Substitutions in a nanobody against a cyanobacterial DUF2358 domain-containing protein

Target sequence: MDILEQIRLDYERFPYDQSYHLYAEDVYFKDPLNQFRGVDRYRRMISFISHWFKDVDLQLHGIDYSSPSQIDTRWTLSWIAPVPWQPRMRIPGRSELGLGDDGKVISHIDYWDCSRLSVLKQLFAWRA

Starting nanobody: QVQLVESGGGLVQAGGSLKVSCAASGRTSSIKAMAWFRQAPGKEREFVSGISWDGITIYADSVKGRFTISRDNTKNTVSLQMDSLKPEDTAVYYCAAFETPDDFNVLFVVEVYWGQGTQVTVSS

Backbone model:
């Protein structure tokens, strides 16, 4: 199974059973609110999502190589946040997955098609 | 595990100003955002203003331009400066703190802590 198909399956089953073996041990992860290194730290983030985020839905809109060493995905992530007013969060975005010489993902950079402000407004919104 | 104490409420005439503050104590290192909510008699609690640990500030439309949220250098106290007060601003103002595990950002909230509230009354 090639790497694009493995990633496609990962998106279909997100946040469960992710293909961490595709990632370098010291992978760099970044999104508009966070950055860190290490596949173990990445696993902890996904594990948190699987435990605390309700009704998680990650829709893959497209996946392809943008260069021999980079895979791009476009997606929409939604979930219900575990705060008393239970907001339905929605983030449309894209990811740039950089590949190292051994073919593993050495960087995973998320970009949002909405502002950080708009996402935090969703979280704070008190709607009955 | 986290305690929040509001202060600074009181009675003020319409057009006046008031500052409310919220001090957090306990395990505050895991707090990644704080916010003000308010509840008027017979109404649901509503969001007023929030501030994240990375400096993003948010205001409800009804208070934008009149209220200013700020955080001190220690990140343990959040204040809300309320100017041009209206009778409609009369409410109990509640401080809320958003806890996340580890070094995760505010989207990874697991718990919301509440203060007991401070009364703000705006007379006409």
């Amino acid at each position: 199974m090639d790497i694009l198909e493995q990633i496609r399956l990962d998106y279909e089953r997100f946040p469960y059973d992710q293909s961490y073996h595709l990632y370098a041990e010291d992978v760099y992860f970044k999104d508009p609110l966070n950055q860190f290194r290490g596949v173990d730290r990445y696993r902890r983030m996904i594990s948190f999502i699987s435990h605390w985020f309700k009704d998680v839905d990650l829709q893959l809109h497209g996946i392809d190589y943008s260069s021999p060493s980079q895979i791009d995905t476009r997606w929409t992530l939604s979930w219900i946040a575990p705060v008393p007013w239970q907001p339905r969060m929605r983030i449309p975005g894209r990811s740039e997955l950089g590949l190292g010489d051994d073919g593993k993902v050495i960087s995973h950079i998320d970009y949002w098609d909405c502002s950080r402000l708009s996402v935090l407004k969703q979280l704070f919104a008190w709607r009955a | 595990q986290v305690q929040l104490v509001e202060s600074g409420g009181g009675l003020v005439q319409a057009g006046g100003s008031l500052k409310v503050s919220c001090a957090a104590s306990g395990r505050t290192s895991s707090i990644k955002a704080m916010a003000w909510f308010r509840q008027a008699p017979g109404k649901e609690r509503e969001f007023v203003s929030g501030i994240s640990w990375d400096g993003i500030t948010i205001y409800a439309d009804s208070v934008k331009g009149r209220f200013t949220i700020s955080r001190d250098n220690t990140k343990n106290t959040v204040s809300l400066q309320m100017d041009s007060l209206k009778p409609e601003d009369t409410a109990v103002y509640y401080c809320a703190a958003f806890e996340t595990p580890d070094d995760f950002n505010v989207l990874f909230v697991v718990e919301v802590y509440w203060g007991q509230g401070t009364q703000v009354t705006v007379s006409s």

The site was largely hydrophobic. The binder's CDR3 lay across the target's R41–F53 stretch and reached L33, V83 and W112, its CDR2 met R116–F124, and its framework covered W85, F124 and W126. Numbering is sequential along each chain, not by an antibody scheme. All structures and effects on binding were predicted by computation, and none was measured.

1. The first candidate made A33I in CDR1, where alanine grazed target F124, and F108Y in CDR3, where phenylalanine sat against target M45, F48, I49 and F53. It underperformed the starting design in silico by a wide margin. I33 engaged F124, but Y108 kept only F48 and F53, and binder D103 lost its salt bridge to target R41. The added bulk may have shifted the loops.

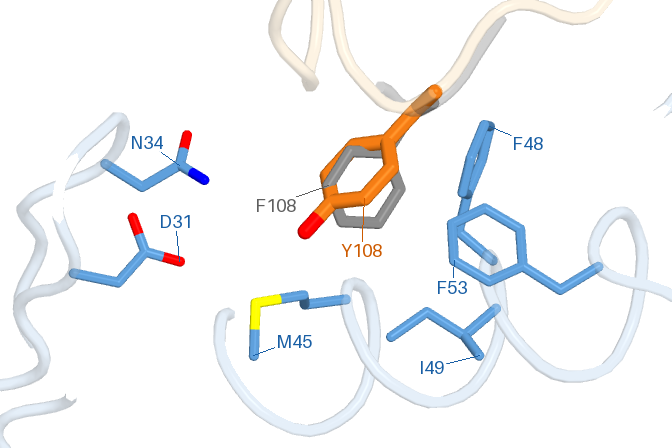
F108Y among target M45, F48, I49 and F53, with the old side chain gray, the new one orange and target residues blue. Here and below, any dashes link polar atoms that lie close in one sampled model; a bond that most other predictions lack is treated as absent in the text.

2. I56E, F98W, V106F and F108M replaced residues touching, respectively, target R116/L117/L120, W85/F124, L120 and the M45–F53 patch. In silico, the candidate underperformed badly. W98 and F106 both reached L123, but E56 largely left its patch, M108 lost M45, and the bridge to R41 broke. Glutamate probably suited the target's leucines poorly.

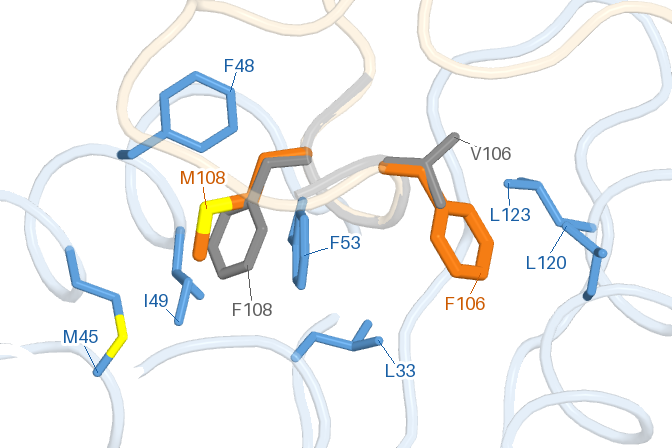
F108M and V106F with target L33, M45, F48, F53, L120 and L123.

3. V106W replaced a valine touching only target L120, while F108Y altered the ring against M45, F48, I49 and F53. This pair outperformed the starting design in silico and became the current lead. W106 spanned target L33, V119 and L120, and Y108 kept the whole patch. The indole plausibly covered hydrophobic surface beyond valine's reach.

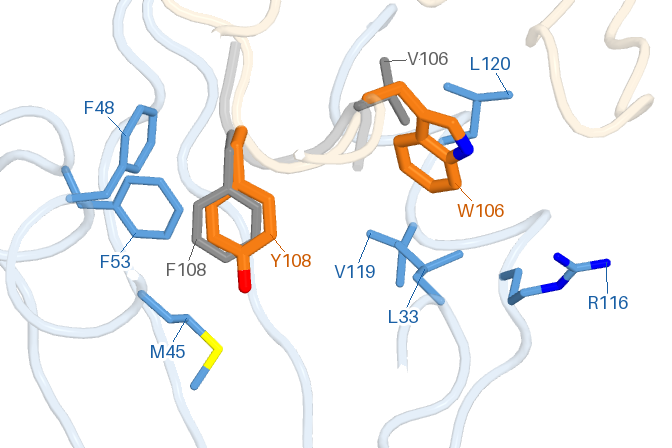
F108Y and V106W with target L33, M45, F48, F53, V119 and L120.

4. Y108Q removed the ring from the target's M45–F53 patch, and V110P replaced a valine against target F48 and W52. The result was severe underperformance in silico. No reliable binding arrangement emerged, leaving no contacts to interpret. A polar amide on a nonpolar patch and a proline-constrained backbone were both possible causes.

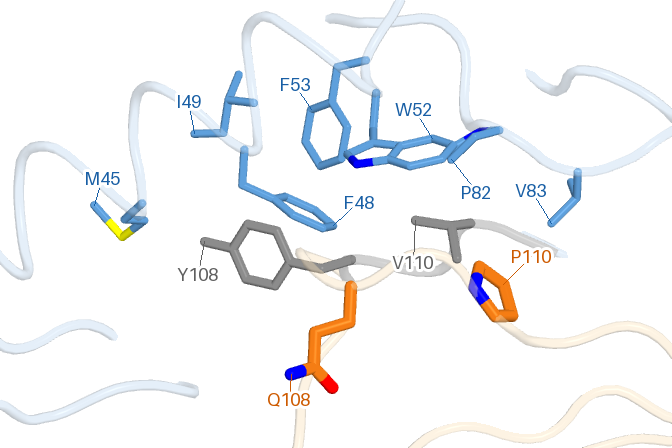
Y108Q and V110P with target M45, F48, I49, W52 and F53.

5. V109A and V110A shortened valines touching target V83/L123 and F48/W52, respectively. The current lead far outperformed this candidate in silico. A110 kept its partners, but A109 only brushed P82 and V83, and binder W106 lost target L33 and V119. Smaller side chains may have supported the loop less well.

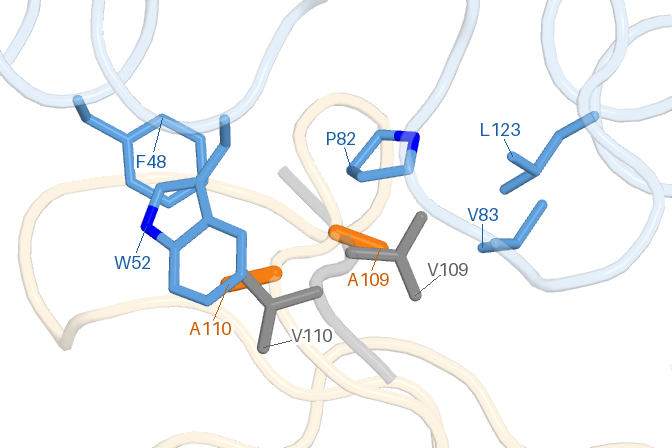
V109A and V110A with target F48, W52, P82, V83 and L123.

6. S52A and D54F changed CDR2 residues that skimmed target L120 and formed a salt bridge with R116, respectively. They came with F104V and Y108M, where the rings shared target M45 and F48. The candidate underperformed heavily in silico. A52 stayed marginal, F54 traded the bridge for L120, V104 held only F48, and M108 only F48 and F53. The bridge to R41 also disappeared, so both charge pairing and aromatic coverage may have mattered.

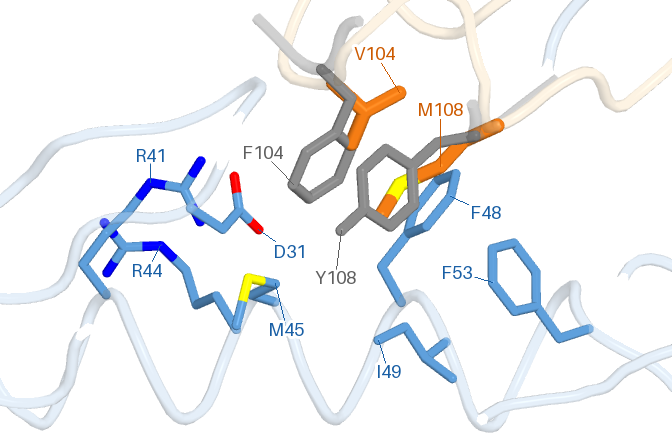
Y108M and F104V with target R41, M45, F48, I49 and F53.

7. S52D changed the serine near target L120, and L107D the leucine nestled among target L33, W79 and W112. In silico it underperformed drastically, and the complex could not be placed with confidence. Carboxylates are costly to bury, which could have counted against either substitution.

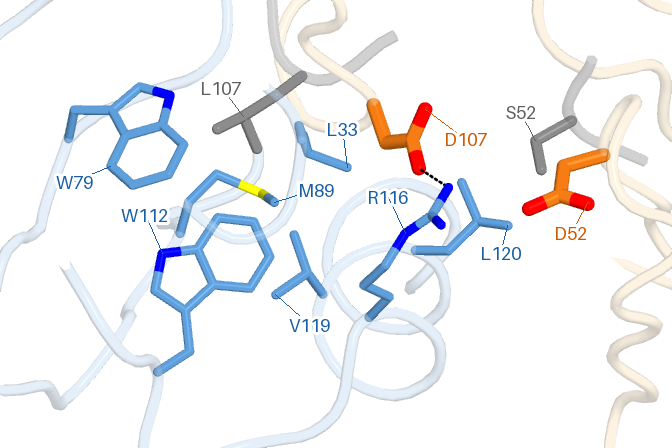
L107D and S52D with target L33, W79, W112 and L120.

8. F98M replaced a ring against target W85, L123 and F124, and L107R the leucine in the target's L33/W79/W112 pocket. Again the candidate greatly underperformed in silico. M98 lost L123, while R107 kept both tryptophans, lost L33 and formed a salt bridge with target D31. The new ion pair apparently did not offset the poorer hydrophobic fit.

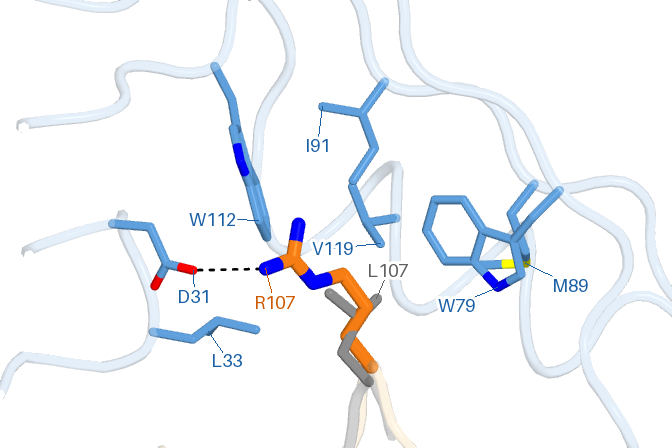
L107R with target D31, L33, W79 and W112.

9. G50A added a methyl group at the edge of target F124, and W106V removed the indole spanning target L33, V119 and L120. The pair underperformed the current lead in silico. A50 made fuller contact with F124, but V106 retained only L120. This was consistent with a useful tryptophan, although G50A may have contributed.

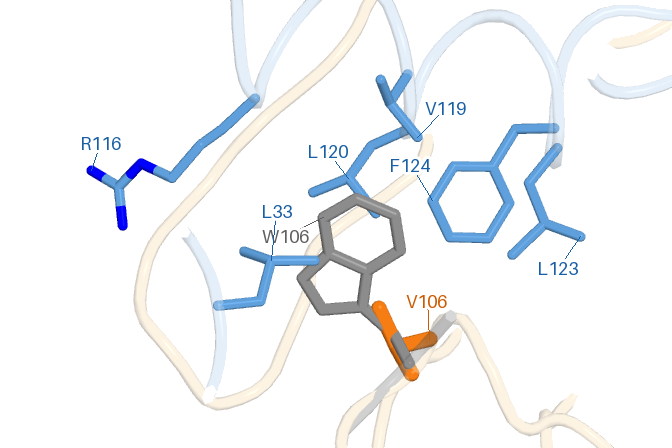
W106V with target L33, V119, L120 and F124.

10. S52P replaced the serine beside target L120, and L107S the leucine against target L33, W79 and W112. Underperformance in silico was large. P52 settled against L120, but S107 merely grazed L33 and F53, and the salt bridge to R41 was lost. Serine probably left the pocket underfilled.

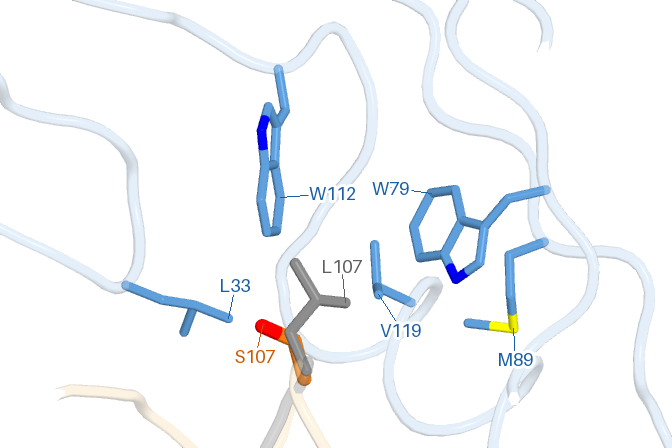
L107S with target L33, W79, W112 and V119.

11. I56L and I58A altered CDR2 isoleucines touching target R116/L117/L120 and L120/K121/F124, respectively. The candidate outperformed the current lead in silico and replaced it. L56 kept its partners, A58 gave up L120, and binder S52 closed onto that leucine. Less bulk may have let CDR2 sit closer, even though binder K64 now approached the like-charged target K121.

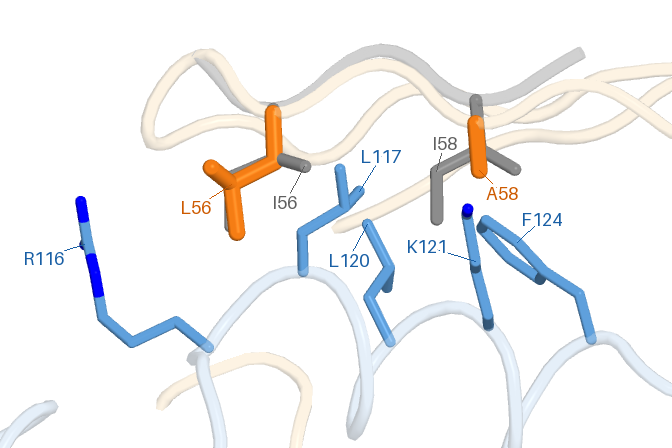
I58A and I56L with target R116, L117, L120, K121 and F124.

12. A58M enlarged the residue against target K121 and F124, and L107W the one against target L33, W79 and W112. This combination strongly underperformed in silico. M58 kept the same partners, while W107 added target F53, L77 and I91. The richer contacts did not explain the loss, though crowding was possible.

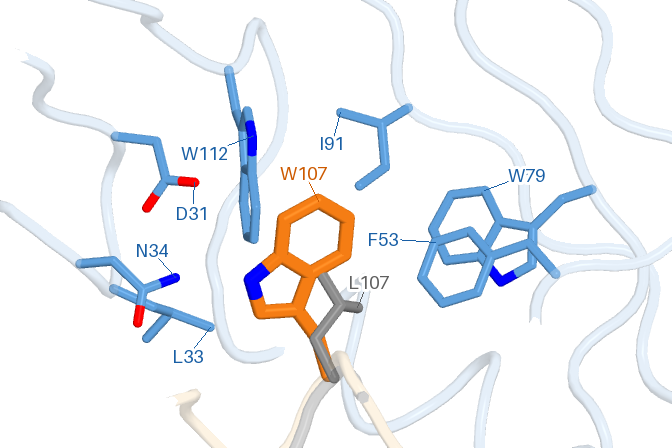
L107W with target L33, F53, W79, I91 and W112.

13. S52T, T57A, T100S and V110T came together. S52 rested on target L120, T57 skimmed L117, T100 had no consistent partner, and V110 met F48 and W52. In silico the set outperformed the current lead and was carried forward. The new residues' contacts were unchanged, but binder A58 gained target L120, V109 exchanged L123 for P82, and D103 added a backbone hydrogen bond with R41. A subtle reseating seemed likely, with no single substitution isolated.

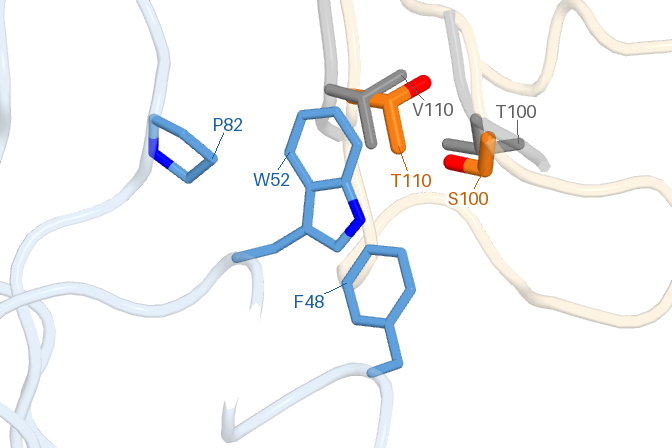
V110T and T100S with target F48, W52 and P82.

14. L107I moved the side-chain branch in the target's L33/W79/W112 pocket, and V109R replaced a valine against target P82 and V83. The candidate underperformed in silico by a large margin, with no dependable bound structure. A long, charged residue on a nonpolar loop was a plausible cause, but isoleucine could not be cleared.

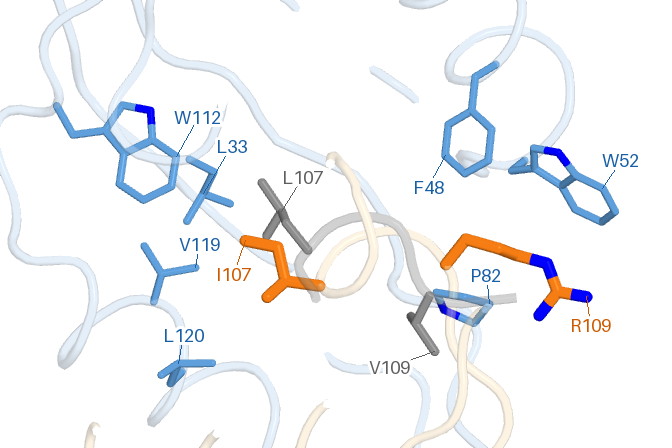
L107I and V109R with target L33, P82, W112 and V119.

15. Y108F removed the hydroxyl from the ring against target M45, F48, I49 and F53, and V109I extended the valine against target P82 and V83. The pair roughly matched the current lead in silico and was not kept. F108 held the same patch, and I109 swapped P82 for L123. The ring at 108 seemed to matter more than its hydroxyl.

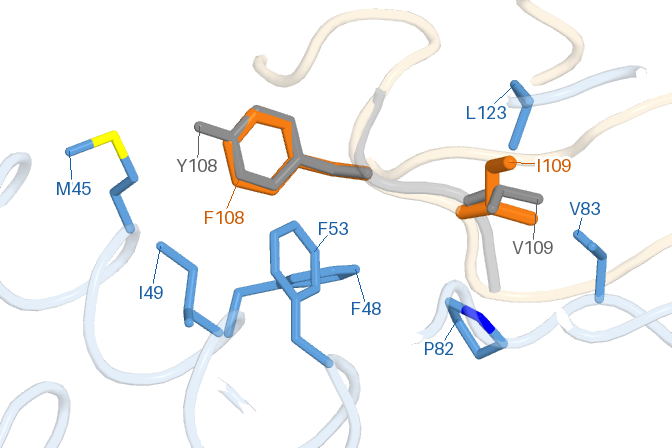
Y108F and V109I with target M45, F48, F53, P82, V83 and L123.

16. Y59Q changed a residue on the fringe of target K121, and F98Y a ring against target W85 and F124. Performance in silico was about level, so the current lead stood. Q59 remained peripheral, while Y98 exchanged W85 for L123. Either ring appeared acceptable beside F124.

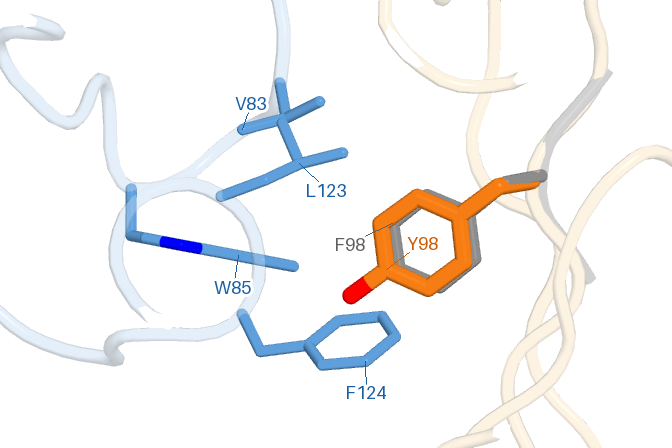
F98Y with target V83, W85, L123 and F124.

Candidate 13 was the best overall, far outperforming the starting design in silico with a confidently predicted interface. It carried S52T, I56L, T57A, I58A, T100S, V106W, F108Y and V110T.

Final nanobody: QVQLVESGGGLVQAGGSLKVSCAASGRTSSIKAMAWFRQAPGKEREFVSGITWDGLAAYADSVKGRFTISRDNTKNTVSLQMDSLKPEDTAVYYCAAFESPDDFNWLYVTEVYWGQGTQVTVSS

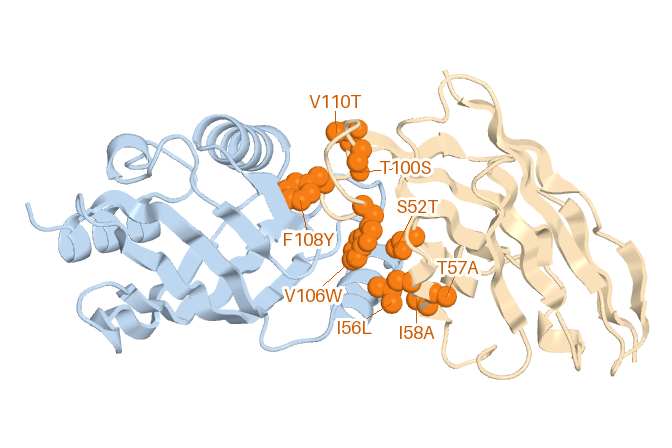
The final complex, target pale blue and binder pale orange, with side chains differing from the start as orange spheres.

For this target, the predictions favored a mostly hydrophobic CDR3, though every position was tested alongside others. Aromatic rings at binder 104 and 108 covered target M45 and F48, and another at 98 met F124. Tryptophan at 106 spanned L33, V119 and L120, and leucine at 107 occupied the L33/W79/W112 pocket. Valine or isoleucine suited 109, and valine or threonine suited 110. In CDR2, the favored combination placed threonine at 52, leucine at 56 and alanine at 58 around target L120. Binder D54 and D103 paired with target R116 and R41/R44, while framework aromatics covered W85, F124 and W126.

The predictions disfavored candidates that replaced L107, removed the ring at 108, shortened both 109 and 110, put charges on the hydrophobic patches or lost the salt bridge to R41. Extra contacts alone did not ensure better predicted binding.